# Substitutions in a minibinder against a metallo-beta-lactamase domain protein

The target was a metallo-beta-lactamase domain-containing protein from unclassified Chloroflexota.

Target sequence: MHLADVTYPDGHPLAGEDGPVLGFAIRHPDGVVLVDTGVGEGNAWIDEHYRPRRRDVREALRASGLAPESVATIVNTHLHFDHCGQNRAFAGVPIVVQRAERELARREGQPFVEWLEFPGARYELVEGDREVAPGVSVLATPGHTAGHQSVVVRTDDGLVLIVGQAAQDARAFATGEADESVKRLRALEAERIHFSHDRAVLRRRAPVARA

Starting binder sequence: SLYPIKNLKKFLYINEKELFSFAERESKGFSEENRKEFLRIVREELKKKVDKIISELEESGKKRYSPQAFDSLVQILAFVVFKPLRKFRKKERQ

A model of the two together, with the target as the first chain:
């Protein structure tokens, strides 16, 4: 699901370029597992600095054929503004986040506290790797933030990996052998690989057979 | 792509200036007394935070940074402004 476009600010290496912000909905018998919620509204600095063009996460779910009320679990890969900004649309839904990420956000500041601390907010803190629903697991993948986590989904066709920002984009993931989290994720040999800020999807390909 | 530490330093200074200008705009409705104190705090805390981050970057020995490192700094610096901004907005409503 495409949840926003942002324009990178002055001084950023990508200054003036647009970047997509993606979230992911996992259909599951126990209810939808929603990975990240995009950018929120009501912060004048983010509006000025990144100029986001947001999509309501509930509308994005409906466009994918999913009722927002069917979301049983939210997973935040981390707690930056563009991943948790619409958590508040889902009061009472458990939000799975690494304990280290929650503690870091509190200690290092949450300039967007209204997006994280809202009536009905229910955070479920995990430490390390954890199965959060049958066949859906979070993997601790520190790097971008110390409490970053990626999501792995077991399917009939193999593993689907939602990298988050363990890698910036598909290219960085494909070539990033030095990063321990990227190395770990690549070792999974997932059939399909998704990213938070890249529309590209990496797929496992069989070698071309020679006759 | 990776970028040298000087690009991060430049980004920090640009954000410091822009965040202070933002604080000036957001406090236009404050009483003169509250606005003066708010802006004093923000200027001091932004300078301290930028200096601390730069010192930590120089001590780390790391010379190359991804675009994602720049994004992480945005939240850290923004909090320096939003924390006192919330406090002074509350004072203005009393």
């Amino acid at each position: 699901m495409h949840l926003a476009d942002v324009t990178y600010p002055d001084g950023h290496p990508l200054a003036g370029e647009d970047g997509p912000v993606l979230g992911f909905a996992i259909r599951h018998p126990d209810g939808v597992v929603l990975v990240d919620t995009g950018v929120g509204e009501g912060n004048a600095w983010i509006d000025e600095h990144y100029r986001p063009r947001r999509r309501d996460v509930r509308e994005a779910l409906r466009a994918s054929g999913l009722a927002p009320e069917s979301v049983a679990t939210i997973v935040n890969t981390h707690l930056h503004f563009d991943h948790c900004g619409q958590n508040r649309a889902f009061a009472g839904v458990p939000i799975v986040v690494q304990r280290a990420e929650r503690e870091l956000a509190r200690r290092e500041g949450q300039p967007f506290v209204e997006w994280l601390e809202f009536p009905g907010a229910r955070y479920e803190l995990v430490e390390g790797d954890r199965e959060v629903a049958p066949g859906v697991s979070v993997l601790a993948t520190p790097g971008h933030t110390a409490g970053h986590q990626s999501v792995v989904v077991r399917t009939d066709d193999g593993l689907v990996l939602i990298v988050g920002q363990a890698a910036q984009d598909a290219r960085a993931f494909a070539t990033g052998e030095a990063d321990e989290s990227v190395k770990r994720l690549r070792a999974l040999e997932a059939e399909r690989i998704h990213f938070s800020h890249d529309r590209a999807v990496l797929r496992r390909r069989a070698p071309v057979a020679r006759a | 792509s990776l970028y040298p530490i000087k690009n991060l330093k430049k980004f920090l200074y640009i954000n410091e200036k822009e965040l202070f200008s933002f604080a000036e705009r957001e406090s236009k409705g404050f009483s003169e007394e509250n606005r003066k104190e708010f802006l004093r705090i923000v200027r001091e805390e932004l300078k301290k935070k930028v200096d601390k981050i730069i010192s930590e970057l120089e001590e780390s020995g790391k010379k190359r940074y991804s675009p994602q490192a720049f994004d992480s700094l945005v939240q850290i610096l923004a909090f320096v402004v939003f924390k006192p901004l919330r406090k002074f907005r509350k004072k203005e409503r009393q």

All structures and binding effects here are computed predictions, not measurements.

## Helix 3 and the target loops

With F70W+S72A, predicted binding was weaker. The binder's W70 kept phenylalanine's contacts with target H12 and P13 and added a hydrogen bond to the G11 backbone, while A72 lost a glancing contact with target H144. These contacts did not explain the decline, and the starting design remained the parent sequence.

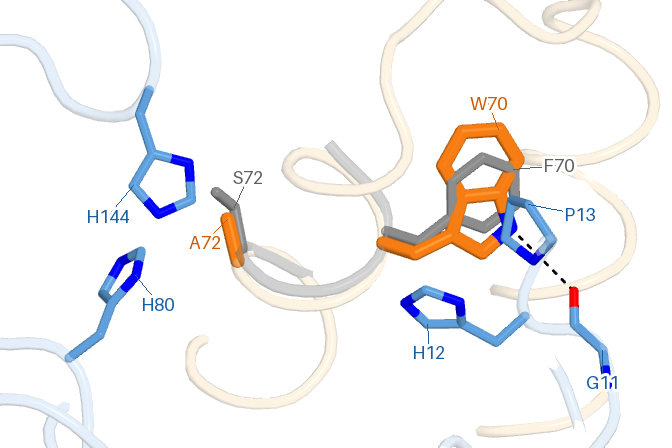
F70W+S72A, with old side chains in gray, new ones in orange, and target G11, H12, P13, H80 and H144 in blue. These views use one predicted model apiece and draw its polar contacts as dashes; the text goes by what most predictions agree on, which may be fewer bonds.

P67L+F79A improved the modelled interface and became the parent sequence. Leucine reached target L14 as well as P13 and Q168, while alanine kept target G109 and Q110 but gave up E108 and P111. Extra hydrophobic contact at 67 or less crowding at 79 may have helped, but neither substitution was tested alone.

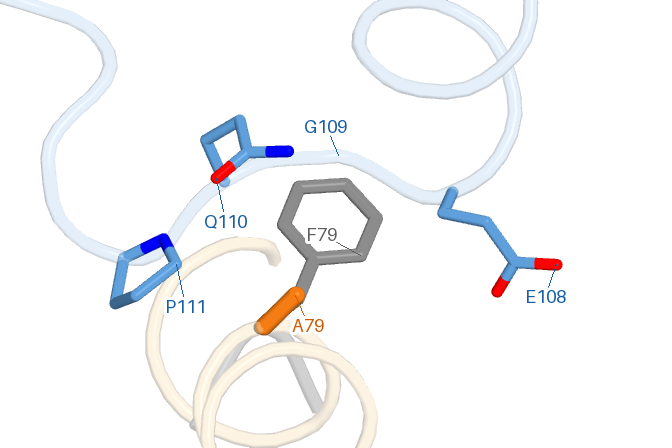
F79A beside target E108, G109, Q110 and P111.

The calculation favored Q68S+S72N, which was carried forward too. S68 gave up glutamine's contacts with target Q165 and Q168 and hydrogen-bonded to H144 through its side chain. N72 kept the bond to the target's H144 backbone and traded the one to its ring for H80. Short polar groups appeared to suit these histidines.

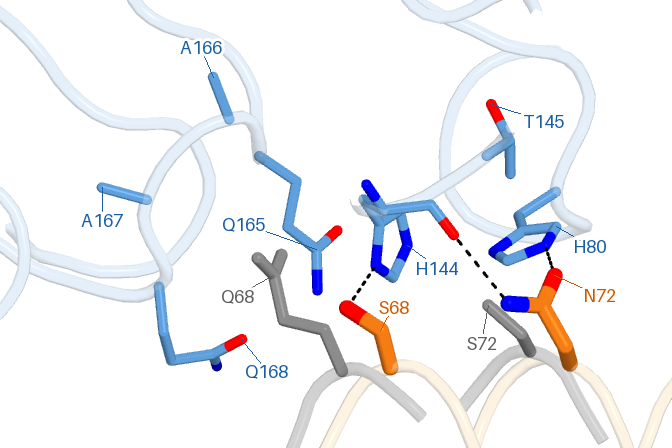
Q68S+S72N among target H80, H144, Q165 and Q168.

## Helices 1 and 3 around target W45 and H144

E18Y+F22I sharply reduced predicted binding and was dropped. On helix 1, tyrosine removed a negative charge near target D10, hydrogen-bonded to E48 and lay against H49. Isoleucine, however, lost the phenyl ring's contacts with target A44 and W45, which may have outweighed those gains.

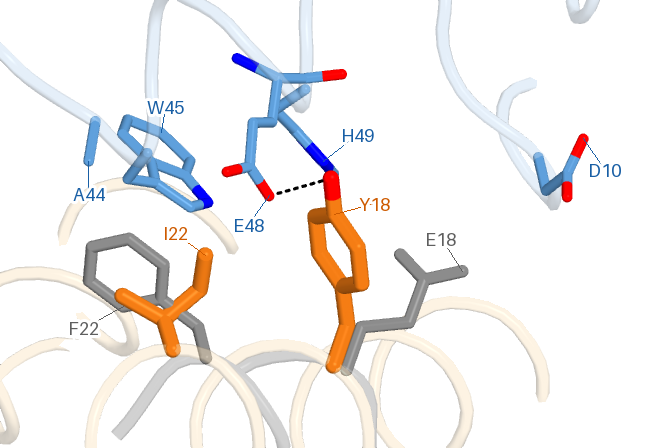
E18Y+F22I with target D10, A44, W45, E48 and H49.

The E18H+S68T variant was disfavored by the calculation. Histidine touched target D10 and W45 without the charge repulsion, and threonine preserved serine's interactions with target H144. Apart from binder F70 losing target H12, the contacts offered little explanation.

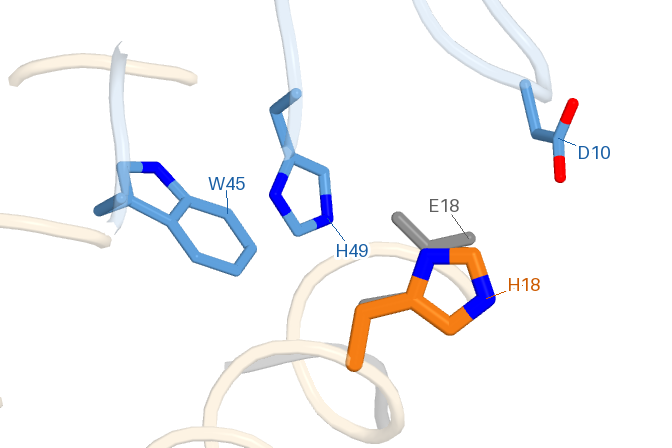
E18H near target D10, W45 and H49.

With K49Q+A78D, the modelled interface deteriorated severely. Glutamine removed helix 2's salt bridge to target E108. Aspartate hydrogen-bonded to target W45 but put a charge against the nonpolar ring of P111, where shedding water was probably costly. Either substitution could have been responsible.

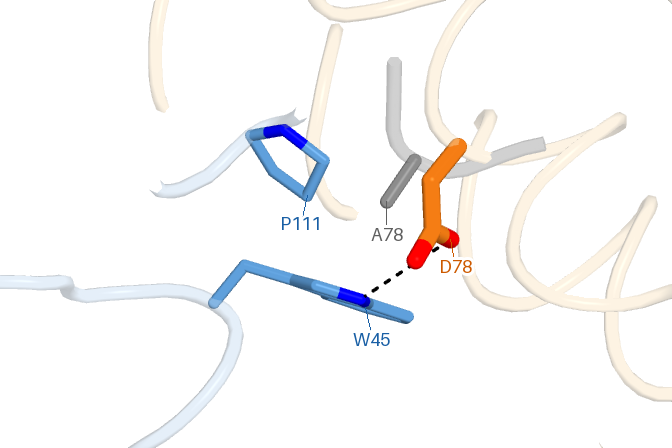
A78D with target W45 and P111.

Predicted binding fell with N15Q+S68Q, so the parent sequence stood. Q15 kept the hydrogen bond to target H49 and added one to the D10 backbone. The restored Q68 reached target Q165 and Q168 again, but hydrogen bonds from binder positions 68 and 72 to target H144 disappeared, as did binder D71's contact with it. This suggested that engaging H144 mattered more than reach.

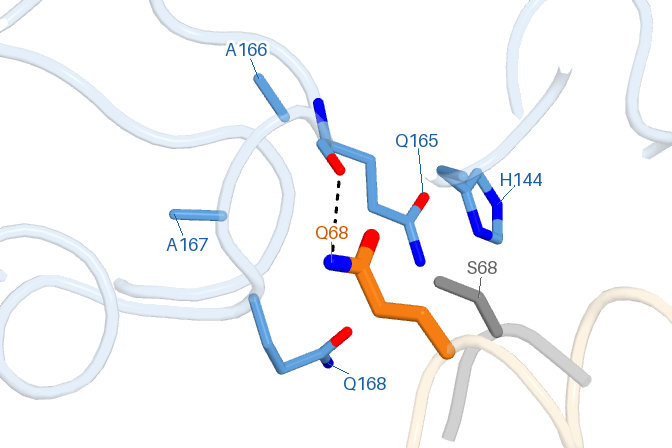
S68Q beside target H144, Q165 and Q168.

K17R+Q75L gave stronger predicted binding, and both substitutions entered the parent sequence. Position 17 made no lasting target contact with either residue. Leucine gave up target F112 and a hydrogen bond to the F81 backbone, kept H80 and gained W45, which binder V74 and A78 now touched too. This hydrophobic cluster was a plausible cause, although R17 could have contributed.

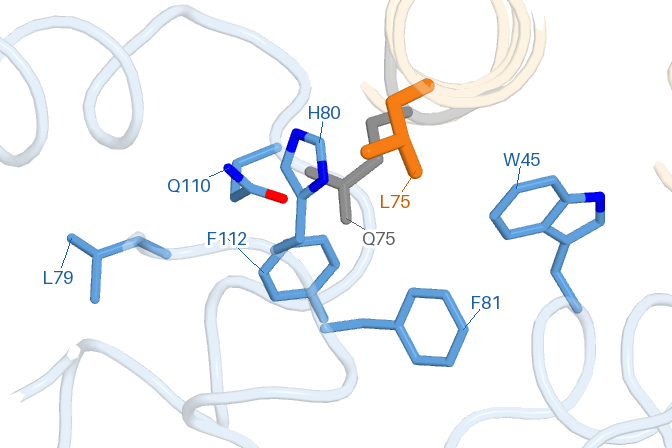
Q75L among target W45, H80, F81 and F112.

The calculation strongly disfavored F22E+F82Y. Glutamate still touched target W45 but lost A44, replacing an aromatic surface with a charge. On helix 3, tyrosine kept target W45 and P111 but lost G109, and its hydroxyl found no hydrogen-bond partner on the target.

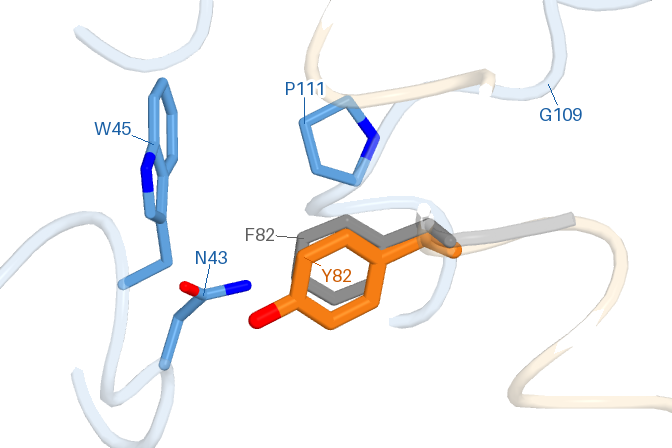
F82Y with target N43, W45, G109 and P111.

## The middle of helix 3

For D71S+K83V, predicted binding was much weaker. Serine lost aspartate's hydrogen bond to target H12 and only grazed H80 and H144, while valine removed lysine's salt bridge to target E108. Since both polar links went together, their costs could not be separated.

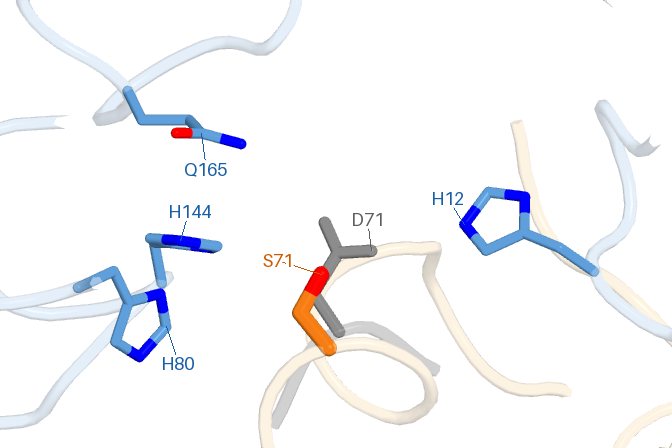
D71S near target H12, H80, H144 and Q165.

L75F+A78I made the modelled interface far worse. Phenylalanine contacted target H80 and F81 but left W45, as did binder V74, while isoleucine kept alanine's partners, target W45 and P111. The added bulk probably disturbed the cluster around that tryptophan.

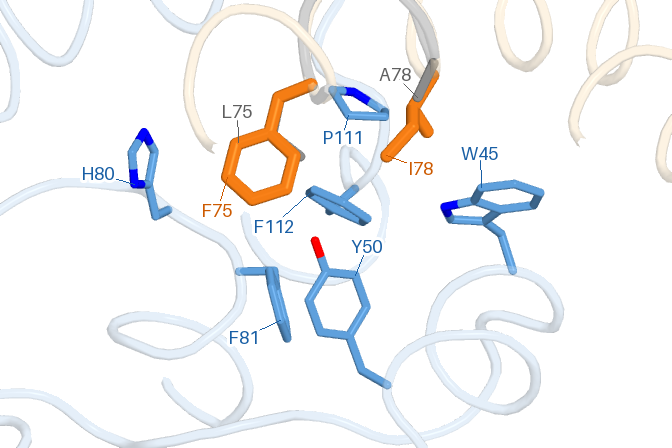
L75F+A78I among target W45, H80, F81 and P111.

The E26L+D71L variant was heavily disfavored by the calculation. The binder could not be placed reliably, so its new contacts were unknown. In the parent sequence, E26 had only brushed target A44, whereas D71 had hydrogen-bonded to target H12, something a leucine side chain cannot do. As with D71S, losing the aspartate was a likely but unproven cause.

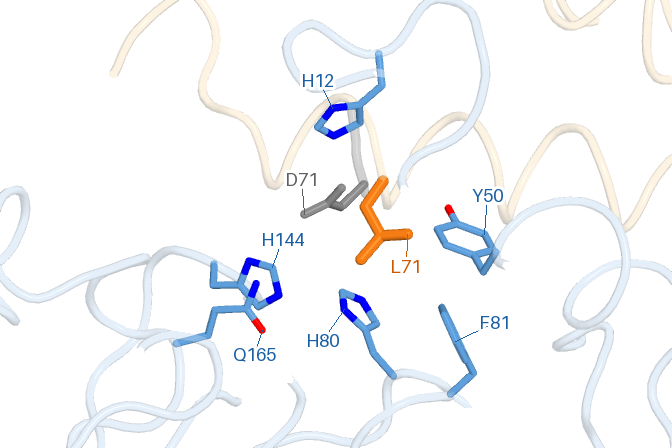
D71L with target H12, Y50, H80 and H144.

## Helix 1 and the start of helix 3

F22N+L67M greatly reduced predicted binding. The small, polar asparagine kept target W45 but lost A44. Methionine retained target L14 and Q168 and exchanged P13 for H12, so poorer packing at either site may have contributed.

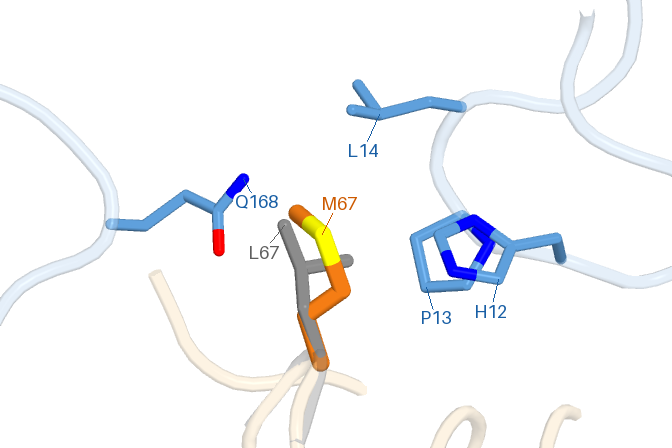
L67M beside target H12, P13, L14 and Q168.

The modelled interface deteriorated sharply with L19M+F22L. Both residues remained hydrophobic and touched target W45, yet L22 missed A44, and binder R86 lost its hydrogen bond to the target's P111 backbone and its salt bridge to E114. Hydrophobicity alone seemed insufficient here.

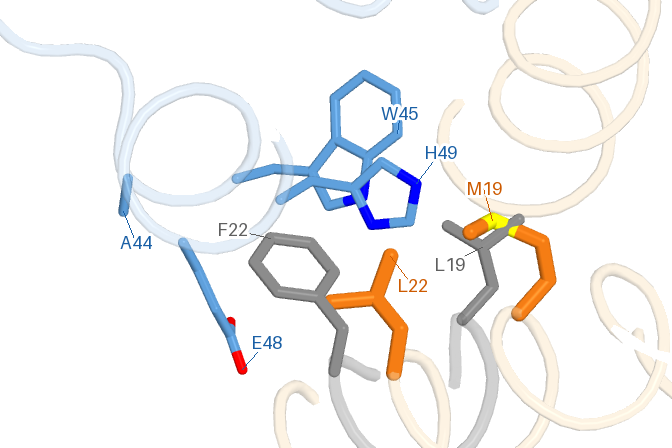
L19M+F22L facing target A44, W45, E48 and H49.

F22I+N72R left predicted binding far weaker than that of the parent sequence. Isoleucine touched target W45 without reaching A44. Arginine formed a salt bridge with target E108 in place of asparagine's hydrogen bonds to H80 and H144, and binder R86 again lost its links to target P111 and E114. The new charge pair apparently could not compensate.

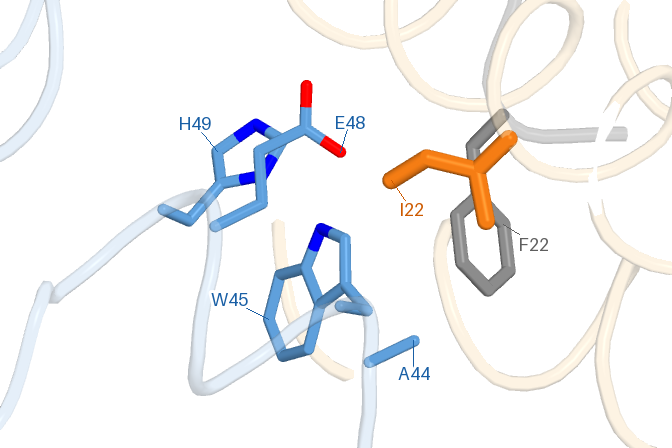
F22I facing target A44, W45, E48 and H49.

## The whole interface

The best design carried K17R+L67's introduction by P67L, together with Q68S+S72N+Q75L+F79A. Its predicted binding was much stronger than that of the starting design, and its interface was modelled with confidence.

Final binder sequence: SLYPIKNLKKFLYINERELFSFAERESKGFSEENRKEFLRIVREELKKKVDKIISELEESGKKRYSLSAFDNLVLILAAVVFKPLRKFRKKERQ

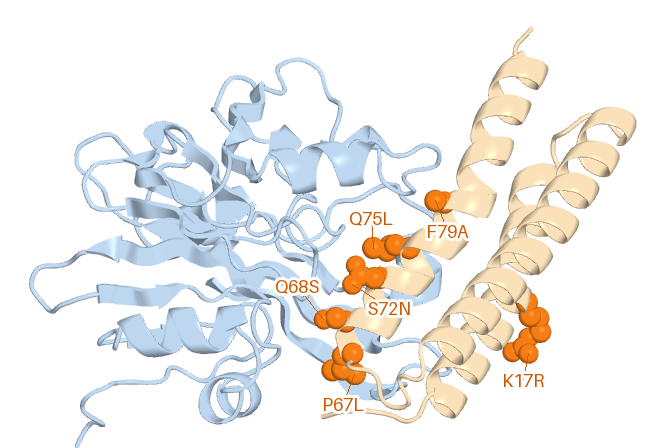
The final complex, with the target in pale blue, the binder in pale orange and the side chains that differ from the start as orange spheres.

The predictions favored a close hydrophobic fit around target W45, supplied by binder L19, F22, V74, L75, A78 and F82. Phenylalanine at 22 had the most repeated support: every replacement lost target A44 and fared far worse, though always alongside another substitution. The favored designs also placed leucine at 67 against target P13 and L14, and a small alanine at 79 beside target G109.

At the target's histidines, the calculation favored short polar side chains: binder D71 for H12, S68 for H144, and N72 for H80 and the H144 backbone. Binder N15 hydrogen-bonded to target H49, and the basic R25, K83 and R86 paired with target E48, E108 and E114, respectively.

As far as paired substitutions could show, the predictions argued against replacing binder F22 or D71, enlarging 68 or 72 beyond serine and asparagine, putting an aromatic ring at 75, or adding charge or bulk at 78.